Q: The target is Ejaculatory bulb-specific protein 3-like, from Apidae. Its sequence is: MRYSCIALITLSLLAWVYGEELYSDKYDYIDADDILSNDRLREQYYKCFMDTGPCVTPDSKFMREHILEAIATKCKKCTEKQKTSLNKVADYYAANDPEKWEALIQKVVMDFKDMAGSSDA
The starting antibody Fv has a heavy chain (HC) and a light chain (LC), each numbered sequentially: VH: EVQLVESGGGLVQPDGSLRLSCAVSGYTDDDLVIINWIRQAPGKGLEWVASVVFGEYPFYNPSVKGRITISRDDSKNTFYLQMNSLRAEDTAVYYCARIRILRGSLSEEVWGQGTLVTVSS VL: DIQLTQSPSSLSASVGDRVTITCRASQSISNKLYNWRNWYQQKPGKAPKLLIYAASKLQSGVPSRFSGSGSGTDFTLTISSLQPEDFATYYCQQFYGIPLTFGQGTKVEIK

The two are predicted to dock like this:
């Protein structure tokens, strides 16, 4: 109950003061520009996020797991690199394919509705 | 209770500018919210103008073609509709409406009472 | 873009009548999970009021004489027994995300 207990309590209080946990930075080494500049790779990732094609790489699976929440929460739990990457994605699609950007945002809206109501089926 | 209040309407000359406000009581960034701007010309039907999805992602009716911009203040309780290069066909009552996406429903769709914009020489 | 066409554009009916308003979408949208088809009532000088959402679900506080049905390209609003307070313009609306679209409206007048 001595020094170790005090240290654990202090660390827990610091975590509470500094806010929520962020998504893992495990895949932050990936450069979004490398994906976005490659038409085939960009399309493969887009299909993964839209559930219209497989998520074939571990990083795409990780991104798919979090991208809907990240979009919906304004990237609240993102690392700084992840915020930059999402902004690059949004900027690319807004400039070059706004219909696909609209479809992705619509999917985020509908997936949250489906989660809320789909258990009826 | 949630309330929406539009303001900023008035008389403006053609090619002029106007900024409408939608003050939303009870809004937080944790809410999955869509803010819609909808207008109604005198004696006419309802027309969608613009939306902000999740407080972050703006979308616009093509008919307003780069003349309209949505923004929000730092408090995140007020959404703005900036209208530029105004034309006679922009004369309308402008409503804001909030849809909150909740598990199990799209409940809490709330409309303001509208603000009149008149574009005339 | 999806366009919504309402029929009729206006009607006149007596208290107690059954009234049906039809909305037709320019494209088929038959996914049960995306059945965000709304009906609004608007009285002169007032903001629109949501009656029916998700094609058939009644908004809280809306009388049970209002009902909605349909799928694919066609959906309807039915008022089973028209009341004097139902004098209004009715709009159908599609929400599959962006853009949002409204029908041109149906004005209901009481004889």
Structures and outcomes here are all computed by a prediction model, and no binding has been measured. First mutant: what does valine in place of Ile34 in HC do?

A: This substitution is predicted to impair binding. Ile34 sits in CDR-H1 and makes only slight contact with the target's Val109. The model does not place Val34 with confidence, so there is no new contact to compare. Valine is the smaller side chain and may fill less of the space beside Val109, but that is an inference. The parent sequence keeps Ile34.

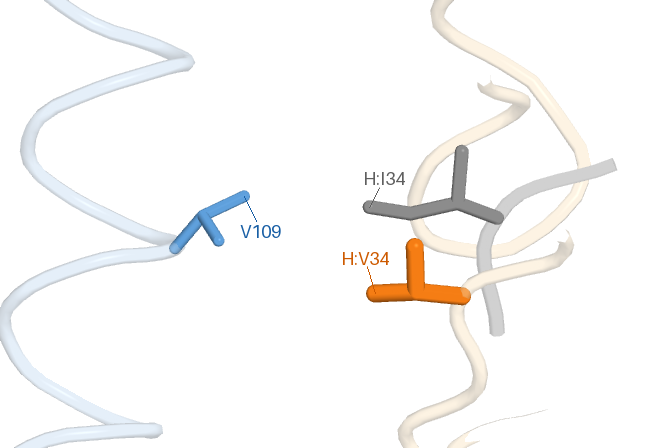
HC valine in place of Ile34, with the old side chain in gray, the new one in orange and the target's Val109 in blue. In every panel, a dashed line is a polar contact in that particular model; the text goes by what most predictions agree on, which may be fewer bonds.

Q: Next, a double mutant of the same parent sequence: phenylalanine in place of Leu32 in HC, together with leucine in place of Ile98 in LC. What happens?

A: Binding is predicted to improve, and this pair becomes the new parent sequence. In CDR-H1, Leu32 touches only the target's Phe112. Phe32 still meets Phe112, adds contacts with Ala72 and Thr73, and forms a backbone-to-backbone hydrogen bond with Ala72. In CDR-L3, Ile98 has just a marginal contact with the target's Glu102, whereas the backbone of Leu98 hydrogen-bonds to Gln106.

Nearby in HC, Asp30 now contacts the target's Lys74, while Asp31 contacts Thr73 and forms a salt bridge with Lys76. An aromatic ring plausibly suits the greasy surface around Phe112, but the two substitutions arrive together, so neither can be given the credit.

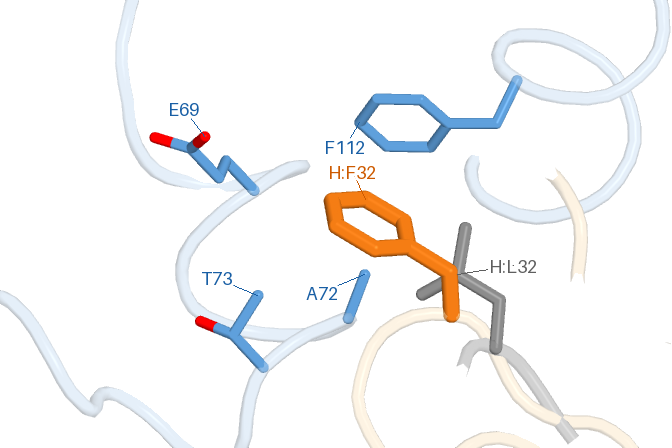
HC phenylalanine in place of Leu32, shown with the target's Glu69, Ala72, Thr73 and Phe112.

Q: Starting from that new parent sequence, what does isoleucine in place of Arg103 in HC do?

A: It is predicted to impair binding severely. Arg103, in CDR-H3, lies against the target's Phe112 and Met115. Ile103 has no confidently modelled position, so its contacts cannot be read. Isoleucine is shorter and carries no charge, which may cost the loop both reach and polarity. Arg103 stays.

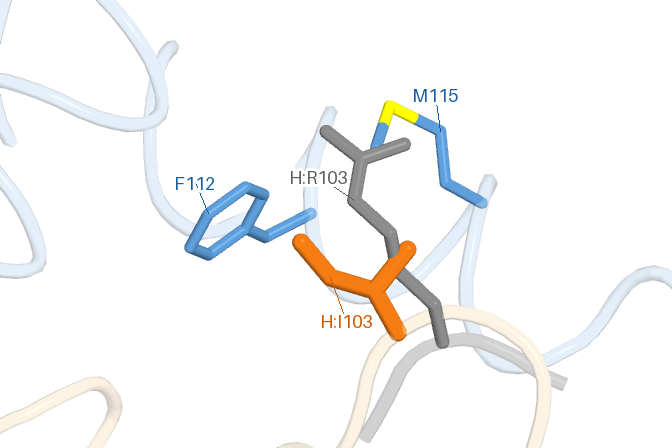
HC isoleucine in place of Arg103, shown with the target's Phe112 and Met115.

Q: Now LC: arginine in place of Tyr34, again in the parent sequence?

A: This mutant is predicted to improve binding, and it becomes the parent sequence. The contacts do not explain why. Tyr34, in CDR-L1, rests on the target's Met110 and hydrogen-bonds to Asp111. Arg34 shows no stable contact with the target at all, and a salt bridge between HC Glu56 and the target's Lys74 disappears as well. On contacts alone one might expect a loss, so the reason remains open.

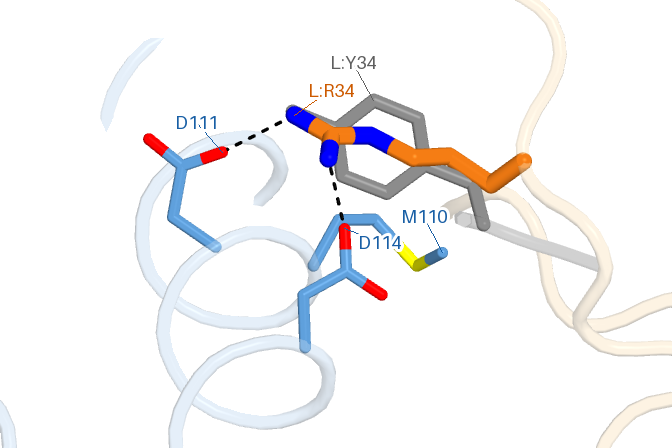
LC arginine in place of Tyr34, shown with the target's Met110, Asp111 and Asp114.

Q: With Arg34 now in the parent sequence, what about methionine in place of Asp31 in HC?

A: A large loss of binding is predicted. Asp31, in CDR-H1, contacts the target's Thr73 and forms a salt bridge with Lys76. Met31 keeps the Thr73 contact but, having no charge, cannot pair with Lys76; that is the likeliest reason for the drop.

Other contacts change too. HC Glu56 regains its salt bridge with the target's Lys74, while HC Ile34 loses Val109 and HC Phe59 loses Gln106. The parent sequence retains Asp31.

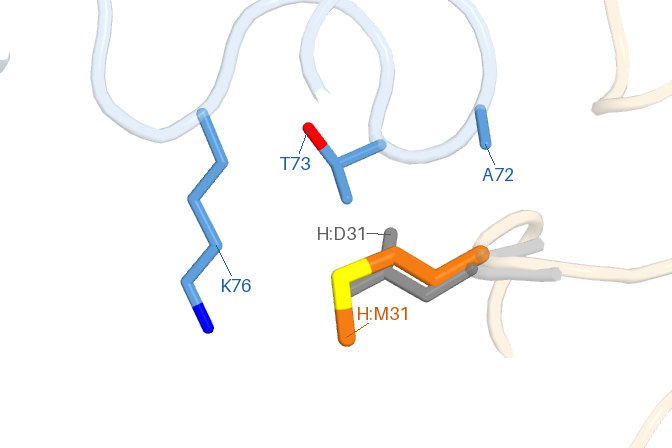
HC methionine in place of Asp31, shown with the target's Ala72, Thr73 and Lys76.

Q: Another double mutant of that parent sequence: isoleucine in place of Val53 in HC, with tyrosine in place of Trp36 in LC?

A: Together they are predicted to impair binding badly, so neither is kept. Val53, in CDR-H2, sits against the target's Ile105, and Trp36, in CDR-L1, covers Lys113. The model places neither replacement with confidence. The contacts therefore cannot show what goes wrong, or which of the two substitutions is responsible.

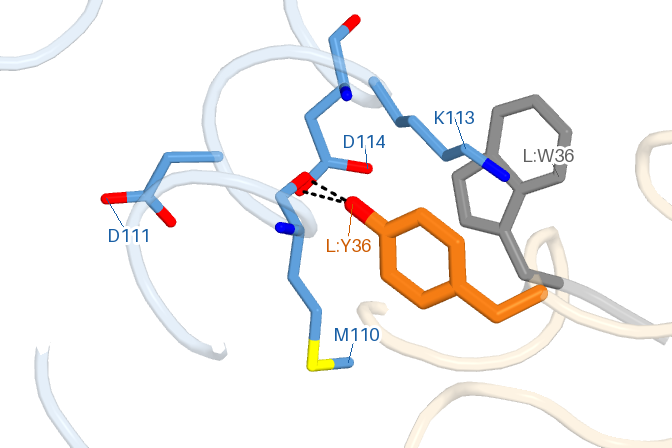
LC tyrosine in place of Trp36, shown with the target's Met110, Asp111, Lys113 and Asp114.

Q: And two LC substitutions at once: histidine in place of Tyr53 and leucine in place of Gly97?

A: Binding is again predicted to suffer greatly, and the parent sequence is unchanged. The direct contacts at stake are small. Tyr53, a framework residue, just reaches the target's Asp120, and Gly97, in CDR-L3, just reaches Met110. Neither His53 nor Leu97 holds a stable contact, and HC Phe59 loses the target's Gln106.

Leucine is much bulkier than glycine and may crowd the loop, but this mutant cannot separate its effect from that of histidine.

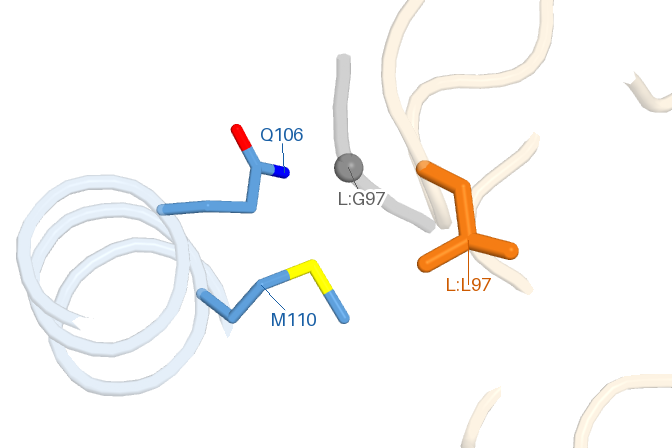
LC leucine in place of Gly97, shown with the target's Gln106 and Met110.

Q: Back to HC position 31 in the parent sequence: what does proline in place of Asp31 do?

A: Proline is predicted to impair binding severely. Asp31 brings its contact with the target's Thr73 and its salt bridge with Lys76; Pro31 is not confidently placed. Proline, like methionine at this position, has no charge to offer Lys76, which may be why both fail so heavily. Asp31 remains.

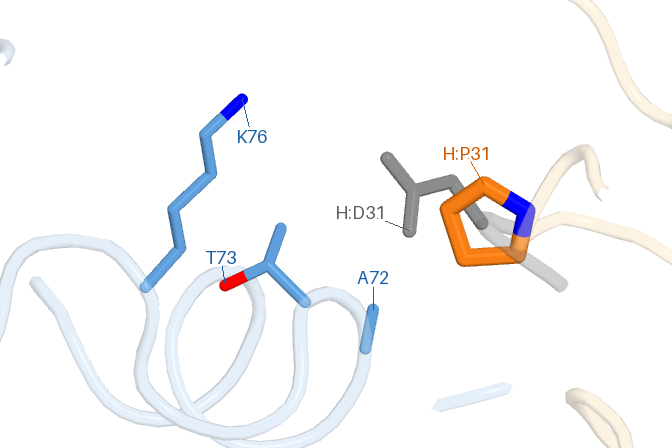
HC proline in place of Asp31, shown with the target's Ala72, Thr73 and Lys76.

Q: In CDR-H2, what about leucine in place of Phe54 in HC?

A: The predicted effect is a steep loss of binding. Phe54 touches four hydrophobic residues of the target: Ile71, Ala72, Val108 and Val109. Leu54 has no reliable modelled position. Leucine is also hydrophobic, so greasiness alone does not seem to be enough; the larger aromatic ring probably matters. The parent sequence keeps Phe54.

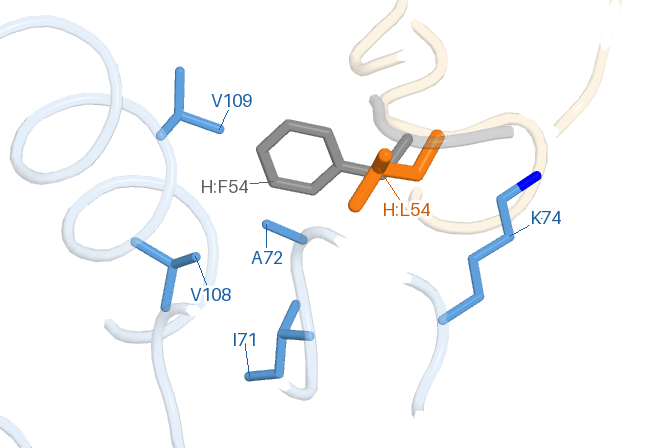
HC leucine in place of Phe54, shown with the target's Ile71, Ala72, Lys74, Val108 and Val109.

Q: If an aromatic ring suits position 54, does one suit CDR-H3 as well, with tyrosine in place of Ile101 in HC?

A: No: this substitution is predicted to impair binding strongly. Ile101 lies against the target's Phe112 and Lys113, and the model gives Tyr101 no confident position. Tyrosine is larger and more polar, so it may not fit where isoleucine does. Ile101 is retained.

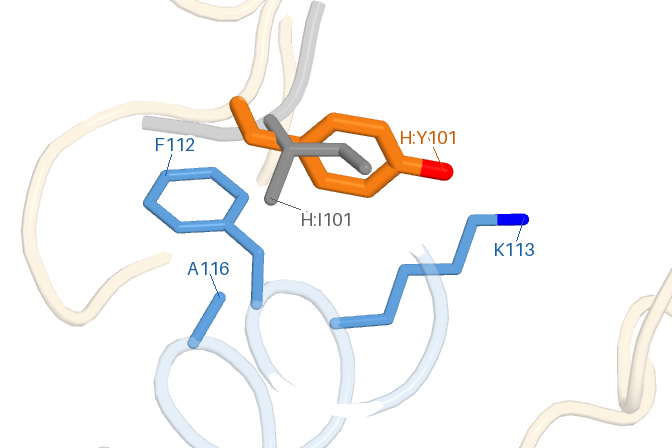
HC tyrosine in place of Ile101, shown with the target's Phe112, Lys113 and Ala116.

Q: What does a smaller change at LC position 97 do, serine in place of Gly97 alone?

A: It is predicted to impair binding, though less drastically than the double mutant with Leu97. Gly97 has a faint contact with the target's Met110. Ser97 keeps that and adds an equally faint one with Gln106, while HC Phe59 loses its own contact with Gln106. Even a small added side chain may be unwelcome here. Gly97 stays in the parent sequence.

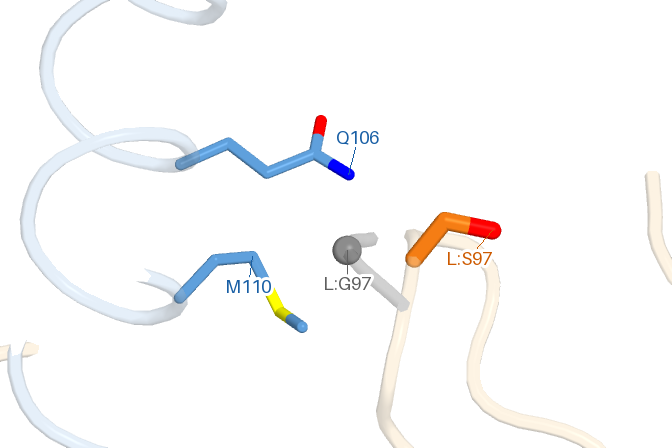
LC serine in place of Gly97, shown with the target's Gln106 and Met110.

Q: Now glycine in place of Phe32 in HC, paired with tyrosine in place of Trp36 in LC?

A: The pair is predicted to impair binding severely, and the parent sequence stands. Phe32 contacts the target's Ala72, Thr73 and Phe112 and shares a backbone hydrogen bond with Ala72. Gly32 keeps only traces of contact with Ala72 and Phe112. In LC, Tyr36 still covers Lys113, as Trp36 does, and its side chain hydrogen-bonds to the backbone of Lys113.

Elsewhere in HC, Ile34 loses Val109, Phe59 loses Gln106 and Ile101 loses Phe112. Glycine's lack of a side chain fits the loss around position 32, but the pairing leaves the blame unproven.

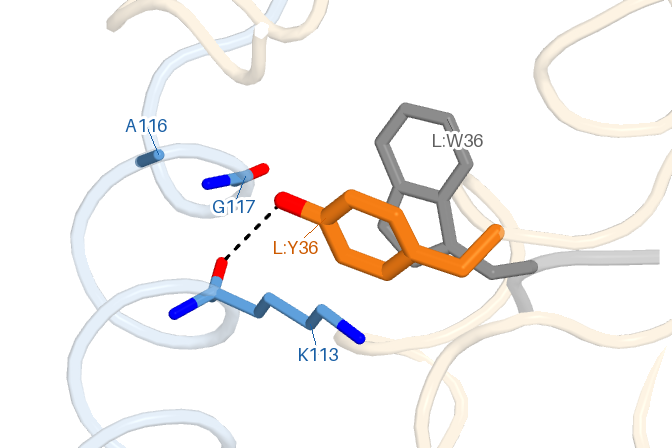
LC tyrosine in place of Trp36, with the old binder laid onto the new pose, shown with the target's Lys113, Ala116 and Gly117.

Q: Proline in place of Asp31 in HC again, this time with aspartate in place of Phe95 in LC?

A: This mutant is also predicted to impair binding, though not as heavily as proline alone. Pro31 contacts the target's Thr73 but lacks the salt bridge with Lys76. In CDR-L3, Phe95 rests on Lys113, and Asp95 replaces that contact with a salt bridge to the same lysine, a sensible match of opposite charges.

The whole pose shifts, however. The side chain of HC Tyr57 gains a hydrogen bond to the backbone of Ile71, HC Asp30 loses Lys74, and HC Phe32 loses its backbone hydrogen bond with Ala72. Aspartate may soften the harm, but it is never tested alone. Neither substitution is carried forward.

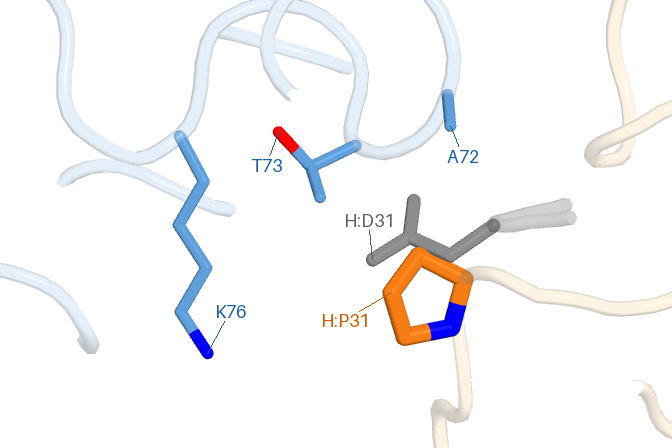
HC proline in place of Asp31, shown with the target's Ala72, Thr73 and Lys76.

Q: And in LC, phenylalanine in place of Leu98?

A: Binding is predicted to improve, and Phe98 enters the parent sequence. The listed contacts are the same before and after: each residue touches the target's Gln106 and hydrogen-bonds to it through its own backbone. Phenylalanine is larger and aromatic, but nothing in the contacts shows how that helps.

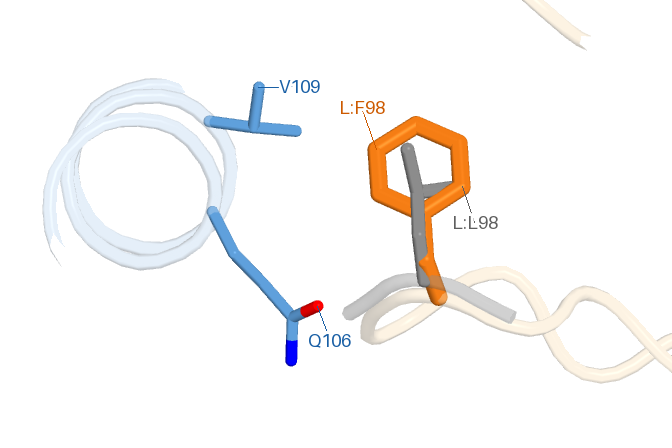
LC phenylalanine in place of Leu98, shown with the target's Gln106 and Val109.

Q: Which sequence is the overall best, then?

A: It is this last parent sequence, with Phe32 in HC and Arg34 and Phe98 in LC. It is predicted to bind far better than the starting design, although the modelled interface is only moderately confident. The final sequences are: VH: EVQLVESGGGLVQPDGSLRLSCAVSGYTDDDFVIINWIRQAPGKGLEWVASVVFGEYPFYNPSVKGRITISRDDSKNTFYLQMNSLRAEDTAVYYCARIRILRGSLSEEVWGQGTLVTVSS VL: DIQLTQSPSSLSASVGDRVTITCRASQSISNKLRNWRNWYQQKPGKAPKLLIYAASKLQSGVPSRFSGSGSGTDFTLTISSLQPEDFATYYCQQFYGFPLTFGQGTKVEIK

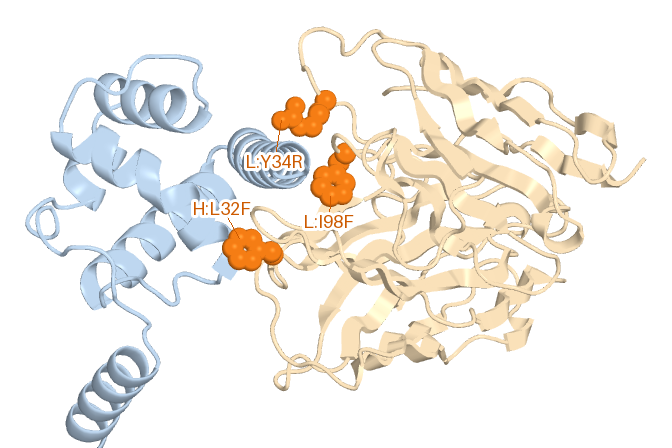
The whole final complex, with the target in pale blue, the binder in pale orange and the side chains that differ from the start as orange spheres.

Q: What does this target want from a binder?

A: The predictions favor a hydrophobic HC centre with charged residues around it. Phe54 meets Ile71, Ala72, Val108 and Val109 of the target, and even leucine is a poor substitute. Ile101 should stay as it is against Phe112 and Lys113, since tyrosine fails there. Ile34 is preferred to valine beside Val109. An aromatic residue at HC position 32 looks favorable, though both mutants that change it also change LC.

Charge matters at the edges. HC position 31 favors aspartate, which pairs with the target's Lys76; methionine and proline both lose out. Asp30 and Glu56 in HC form salt bridges with Lys74 in the final model, but neither is tested. Arg103 is worth keeping: in the final model it pairs with the target's Glu69 and touches Met115.

In LC, position 98 favors phenylalanine over leucine, and position 34 favors arginine over tyrosine, for reasons the contacts leave unclear. Gly97 is best left without a side chain. Trp36 is safest kept, although tyrosine is only ever tried alongside another substitution, and the same caution applies to Phe95.

What to avoid, then, is trimming Phe54, enlarging Ile101, removing the charge at Asp31 or Arg103, or adding bulk at Gly97.